The target is a bacterial transposase zinc-binding domain-containing protein.

Target sequence: MNMSSATSAIAAYKKKLGQSFHCKFLYRTVTVSECLDDYVNANALNIKNSPCFKCAHGLKVRGEFSGI

Starting minibinder sequence: DDEEEELREFIEEIGDRAFRSLRRLFERLTSKEQKRLILEHFEEQLELIAAFFKNNAGLHIASRMFEDAIRVIRRKFEEEID

All structures and changes in binding described here are computed, and none has been confirmed by measurement.

## Round 1: Positions 7 and 25

Problem: In the binder's first helix, Leu7 rests on target Ala6 and Leu25 grazes target Leu45. How does changing leucine 7 to methionine and leucine 25 to lysine affect recognition?

Solution: Predicted recognition suffers, so both substitutions are dropped. Met7 additionally reaches target Ile10, while Lys25 skims target Asn41. These contacts do not explain the decline.

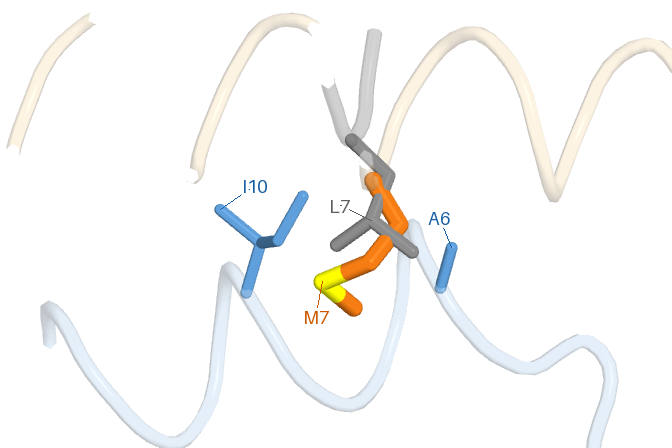
Leucine 7 to methionine beside target Ala6 and Ile10, with the old side chain gray, the new one orange and target residues blue. Here and below, any dashes link polar atoms that lie close in one sampled model; the text follows the consensus of the predictions, so the two can differ.

## Round 2: Positions 37 and 38

Problem: In the binder's second helix, Leu37 brushes target Asn43 and Ala44, and Ile38 lies against target Ala44 and Leu45. With leucine 37 to asparagine and isoleucine 38 to valine, would binding suffer?

Solution: No, predicted binding improves, and this becomes the best design so far. Asn37 hydrogen-bonds to the backbone of target Asn43 and Ala44, while Val38 keeps only Ala44. An amide plausibly suits this exposed backbone better than leucine, though neither substitution is tested alone.

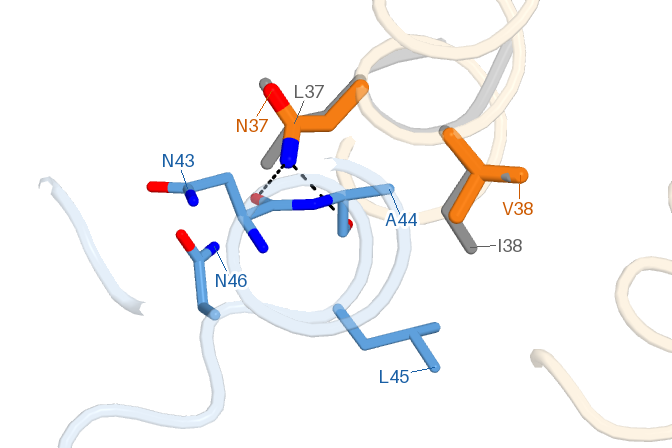
Leucine 37 to asparagine and isoleucine 38 to valine, near target Asn43, Ala44, Leu45 and Asn46.

## Round 3: Positions 41 and 48

Problem: Binder His41 touches target Asn43 and Ala44, and binder Leu48 sits against target Arg62, Phe65 and Ser66. Does changing histidine 41 to methionine and leucine 48 to aspartate make the binder stick better?

Solution: No, predicted binding is much worse. Met41 meets target Val40 and Ala44, and Asp48 forms a salt bridge with target Arg62, but binder Ala51 and Asn55 lose packing. Burying a charge beside target Phe65 may cost more than the bridge repays, although Met41 could also contribute.

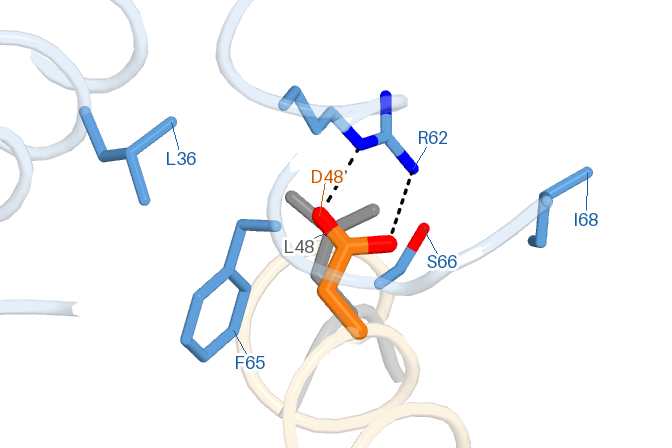
Leucine 48 to aspartate among target Leu36, Arg62, Phe65, Ser66 and Ile68.

## Round 4: Position 6

Problem: Binder Glu6 hydrogen-bonds to target Ser4 and Thr7 and leans on Ala6, Thr7 and Ile10. Does glutamate 6 to glutamine improve or worsen binding?

Solution: Neither; the prediction looks neutral, and Glu6 stays. Gln6 retains only the hydrogen bond to target Thr7, suggesting that the charge and other contacts add little.

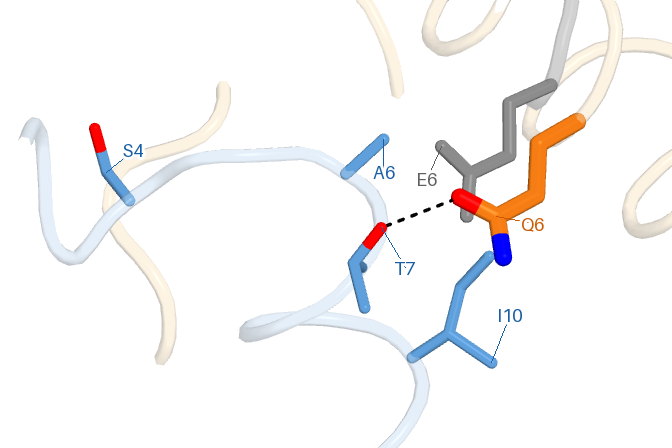
Glutamate 6 to glutamine near target Ser4, Ala6, Thr7 and Ile10.

## Round 5: Position 3

Problem: Binder Glu3 touches target Ala6. After glutamate 3 to tyrosine, does binding go down?

Solution: No, it is predicted to stay level, and Glu3 remains. Tyr3 lies against target Met3 instead, perhaps trading one peripheral contact for another.

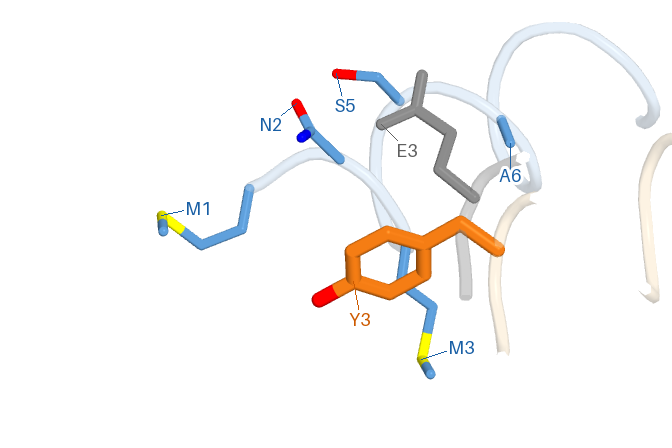
Glutamate 3 to tyrosine near target Met1, Met3, Ser5 and Ala6.

## Round 6: Positions 51 and 55

Problem: Binder Ala51 nestles against target Ser66 and Ile68, while binder Asn55 touches target Gly67 and hydrogen-bonds to the Ser66 and Gly67 backbone. What do alanine 51 to tyrosine and asparagine 55 to leucine do to recognition?

Solution: Predicted recognition suffers badly. Tyr51 loses target Ile68, and Leu55 touches target Ser66 and Gly67 without hydrogen bonds. Binder Leu48 and Asn56 also let go of target Phe65. Lost backbone bonds, added bulk or both could be responsible.

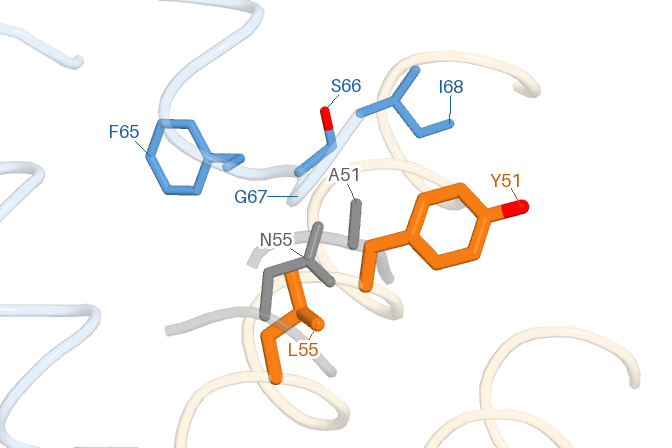
Asparagine 55 to leucine and alanine 51 to tyrosine, beside target Phe65, Ser66, Gly67 and Ile68.

## Round 7: Position 7

Problem: Binder Leu7 rests on target Ala6. With leucine 7 to phenylalanine, would binding suffer?

Solution: Yes, predicted binding weakens, so Leu7 stays. Phe7 touches both target Ala6 and Ile10, so no contact loss explains this. The rigid ring may simply fit poorly.

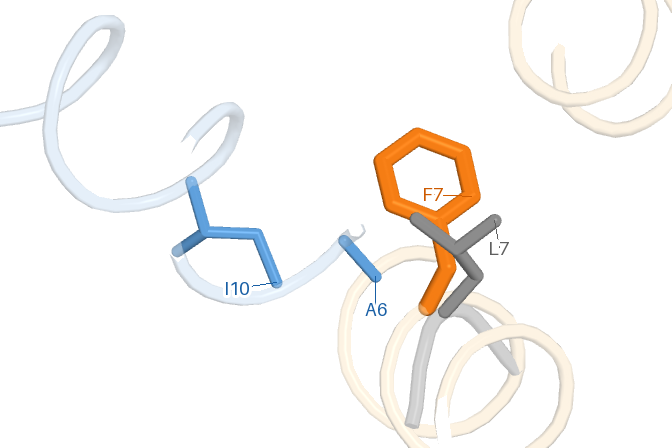
Leucine 7 to phenylalanine beside target Ala6 and Ile10.

## Round 8: Positions 51 and 53

Problem: Binder Ala51 contacts target Ser66 and Ile68, and binder Phe53 sits against target Ala9 and Tyr13. Does changing alanine 51 to lysine and phenylalanine 53 to tyrosine strengthen binding?

Solution: No, predicted binding is far weaker. Both new residues keep the same partners, leaving the cause unclear. Placing a charge or a hydroxyl against largely nonpolar surface could be costly.

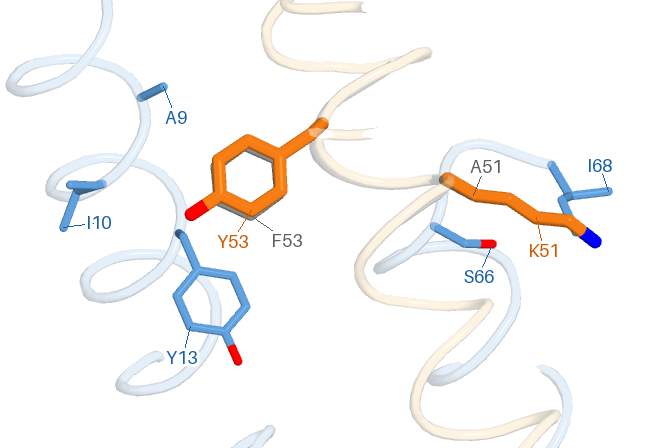
Phenylalanine 53 to tyrosine and alanine 51 to lysine, with target Ala9, Ile10, Tyr13, Ser66 and Ile68.

## Round 9: Position 56

Problem: Binder Asn56, late in the second helix, hydrogen-bonds to the backbone of target Phe65. Does asparagine 56 to methionine improve or worsen binding?

Solution: It improves predicted binding, and Met56 joins Asn37 and Val38 in the best design so far. Met56 gives up the hydrogen bond to lie against target Ser66, and binder Phe42 gains contact with target Ala44. Flexible, nonpolar packing seems worth more here than that bond.

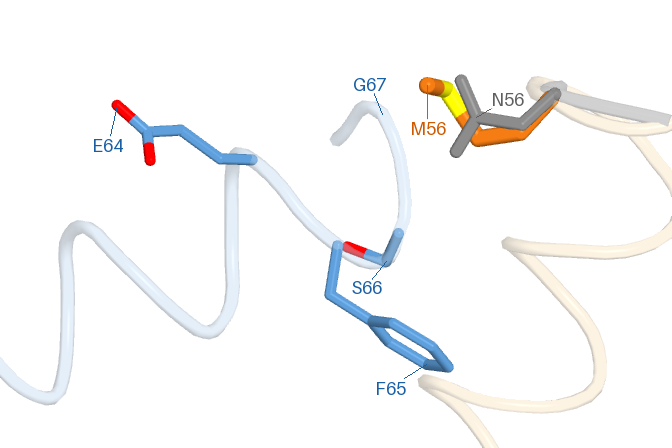
Asparagine 56 to methionine near target Glu64, Phe65, Ser66 and Gly67.

## Round 10: Positions 2 and 7

Problem: Binder Asp2 has no lasting target contact, and binder Leu7 touches target Ala6. After aspartate 2 to proline and leucine 7 to methionine, does binding fall?

Solution: No, the prediction stays level, and neither is kept. Pro2 grazes target Met3, while Met7 adds target Met1 and Ile10. The start of the target chain may be too mobile to reward contact.

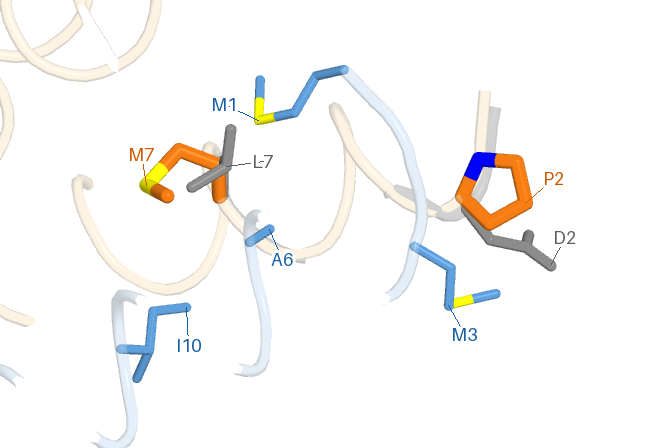
Leucine 7 to methionine and aspartate 2 to proline, near target Met1, Met3, Ala6 and Ile10.

## Round 11: Position 53

Problem: Binder Phe53 lies against target Ala9 and Tyr13. How does phenylalanine 53 to leucine affect recognition?

Solution: Predicted recognition drops sharply. Leu53 makes no persistent target contact, and the salt bridge from binder Glu44 to target Arg62 disappears, as does packing by binder Met56. The ring probably anchors the interface with a reach that leucine lacks.

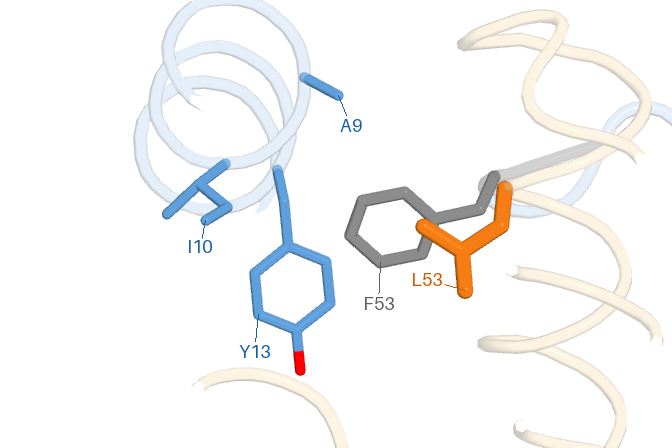
Phenylalanine 53 to leucine opposite target Ala9, Ile10 and Tyr13.

## Round 12: Positions 41 and 56

Problem: Binder His41 touches target Asn43 and Ala44, and binder Met56 touches target Ser66. With histidine 41 to glutamate and methionine 56 to glutamate, would binding suffer?

Solution: Yes, predicted binding declines. Glu41 keeps the same partners, while Glu56 leaves target Ser66 for Gly67 and a salt bridge with Lys16. The bridge may not repay stripping water from the new charges, though blame cannot be divided between them.

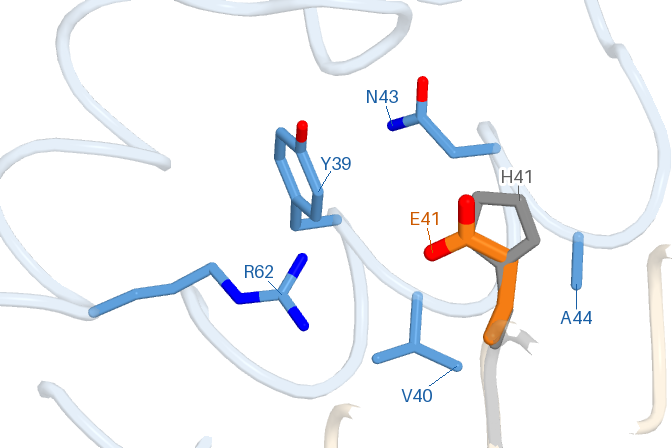
Histidine 41 to glutamate near target Tyr39, Val40, Asn43, Ala44 and Arg62.

## Round 13: Position 7

Problem: Binder Leu7 contacts only target Ala6. Does leucine 7 to methionine, by itself, make the binder stick better?

Solution: No, predicted binding stays roughly where it was, and Leu7 remains. Met7 adds target Met1 and Ile10, while binder Glu6 loses target Ala6. Methionine's flexibility may let it fit where phenylalanine fares worse.

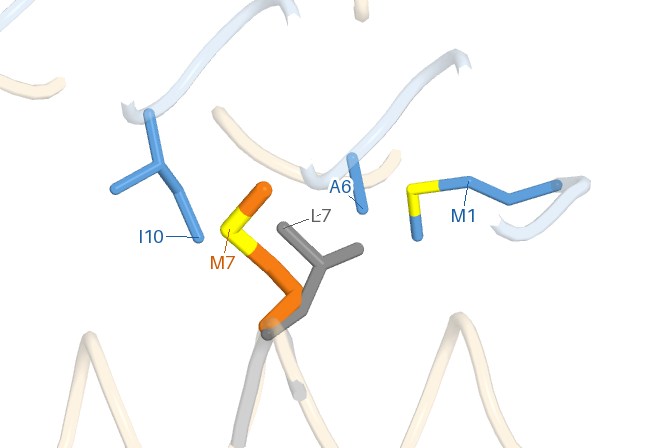
Leucine 7 to methionine with target Met1, Ala6 and Ile10.

## Round 14: Positions 48 and 51

Problem: Binder Leu48 meets target Arg62, Phe65 and Ser66, and binder Ala51 meets target Ser66 and Ile68. Does changing leucine 48 to isoleucine and alanine 51 to leucine help or hurt?

Solution: Neither; predicted binding holds, and the pair is set aside. Ile48 loses only target Arg62, Leu51 keeps both partners, and binder Asn55 releases target Gly67. This patch seems to tolerate aliphatic side chains of differing shapes.

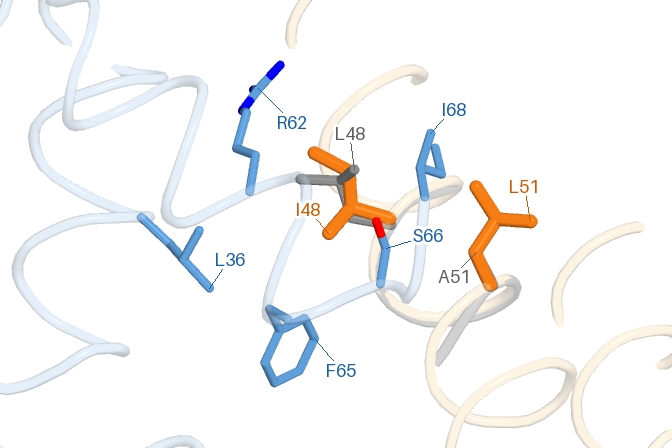
Leucine 48 to isoleucine and alanine 51 to leucine, among target Leu36, Arg62, Phe65, Ser66 and Ile68.

## Round 15: Position 59

Problem: Leu59, in the loop after the binder's second helix, touches target Ser5 and Ala9. After leucine 59 to asparagine, does binding go down?

Solution: No, it is predicted to stay level, and Leu59 is retained. Asn59 keeps target Ala9 and hydrogen-bonds to the backbone of target Ser4, a residue that the backbones of binder Ala57 and Gly58 now also bond to. These bonds may offset the lost packing.

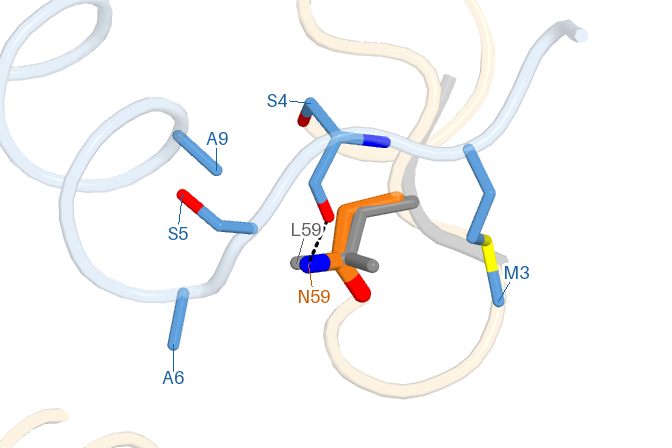
Leucine 59 to asparagine near target Ser4, Ser5, Ala6 and Ala9.

## Round 16: Positions 25 and 42

Problem: Binder Leu25 rests on target Leu45, and binder Phe42 on target Ala44. What do leucine 25 to lysine and phenylalanine 42 to histidine do to recognition?

Solution: Predicted recognition looks essentially the same, and neither is adopted. Lys25 still touches target Leu45, probably through its hydrocarbon stem, while His42 only skims target Val40. Neither position appears to be an anchor.

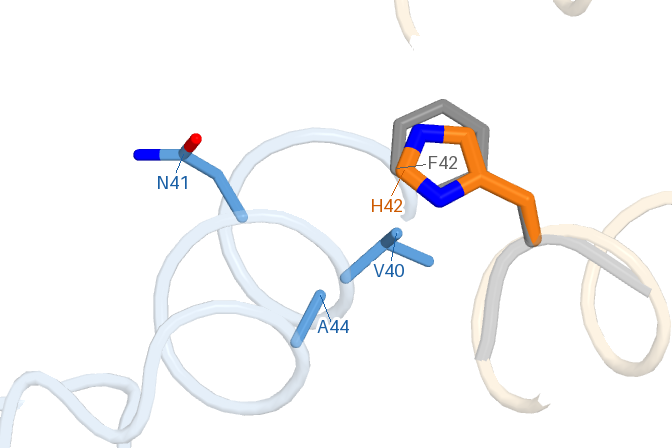
Phenylalanine 42 to histidine near target Val40, Asn41 and Ala44.

## Round 17: Position 59

Problem: Binder Leu59 sits against target Ser5 and Ala9. With leucine 59 to proline, would binding suffer?

Solution: Yes, predicted binding suffers greatly. Pro59 holds no stable contact with the target. Since asparagine is tolerated, the likely trouble is that proline constrains the loop and offers no compensating hydrogen bond.

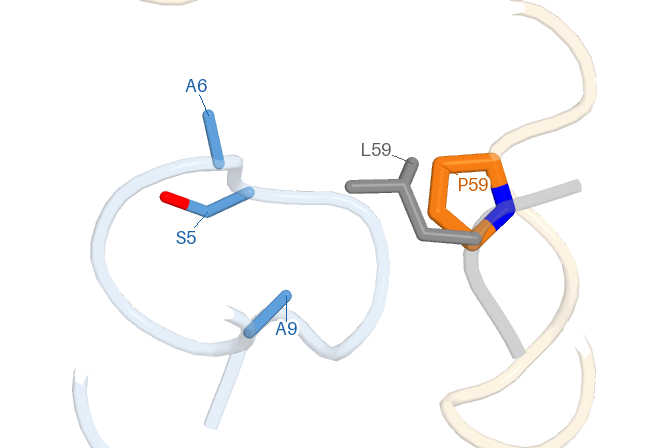
Leucine 59 to proline opposite target Ser5, Ala6 and Ala9.

## Round 18: Positions 3 and 55

Problem: Binder Glu3 now touches target Ser4 and Ala6 and hydrogen-bonds to the Ser5 and Ala6 backbone. Binder Asn55 bonds to the backbone of target Ser66 and Gly67. Does changing glutamate 3 to tyrosine and asparagine 55 to leucine strengthen binding?

Solution: No, predicted binding is much worse. Tyr3 touches target Met3 and Ala6 without hydrogen bonds, and Leu55 drifts out of contact. Both designs carrying Leu55 fare very poorly, which casts suspicion on it. However, Tyr3 was neutral in an earlier design where Glu3 had no such bonds to lose.

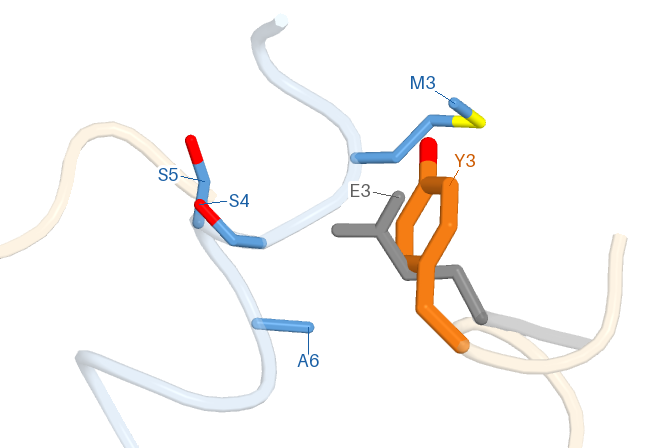
Glutamate 3 to tyrosine near target Met3, Ser4, Ser5 and Ala6.

## Round 19: Positions 7 and 42

Problem: Binder Leu7 contacts target Ala6, and binder Phe42 contacts target Ala44. Does changing leucine 7 to methionine and phenylalanine 42 to histidine improve or worsen binding?

Solution: Neither; the prediction is neutral, and both are dropped. Met7 adds target Ile10 and His42 grazes target Val40, consistent with both positions having some latitude.

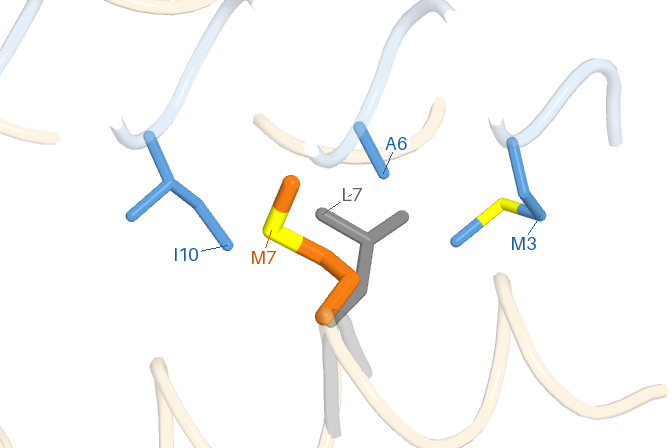
Leucine 7 to methionine near target Met3, Ala6 and Ile10.

## What the target wants

The best design overall comes from round 9. It carries leucine 37 to asparagine, isoleucine 38 to valine and asparagine 56 to methionine, and is predicted to bind better than the start, with a confidently modelled interface.

Final sequence: DDEEEELREFIEEIGDRAFRSLRRLFERLTSKEQKRNVLEHFEEQLELIAAFFKNMAGLHIASRMFEDAIRVIRRKFEEEID

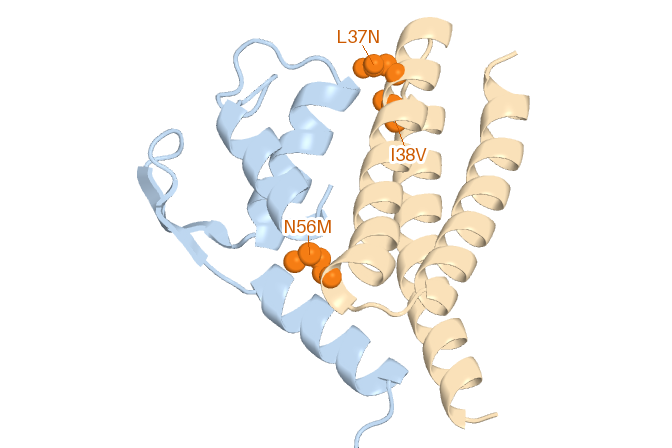
The whole final complex, with the target pale blue, the binder pale orange and the changed side chains as orange spheres.

The predictions favor a nonpolar core around target Ala9, Tyr13 and Phe65. Phenylalanine at binder position 53 has the clearest support; binder Phe10, Ile14, Ile49 and Phe52 also surround target Tyr13 but go untested. Toward target Ser66, the predictions favor aliphatic side chains at binder positions 48 and 51 and methionine at 56. Where target backbone is exposed, they favor asparagine: at binder position 37, paired with Val38, and probably at 55.

Binder positions 3, 6, 25 and 42 appear more forgiving. The predictions argue against leucine at binder position 53, phenylalanine at 7 and proline at 59. From paired substitutions only, they also caution against leucine at 55 and charges at 48, 51 or 56, even when a new salt bridge forms.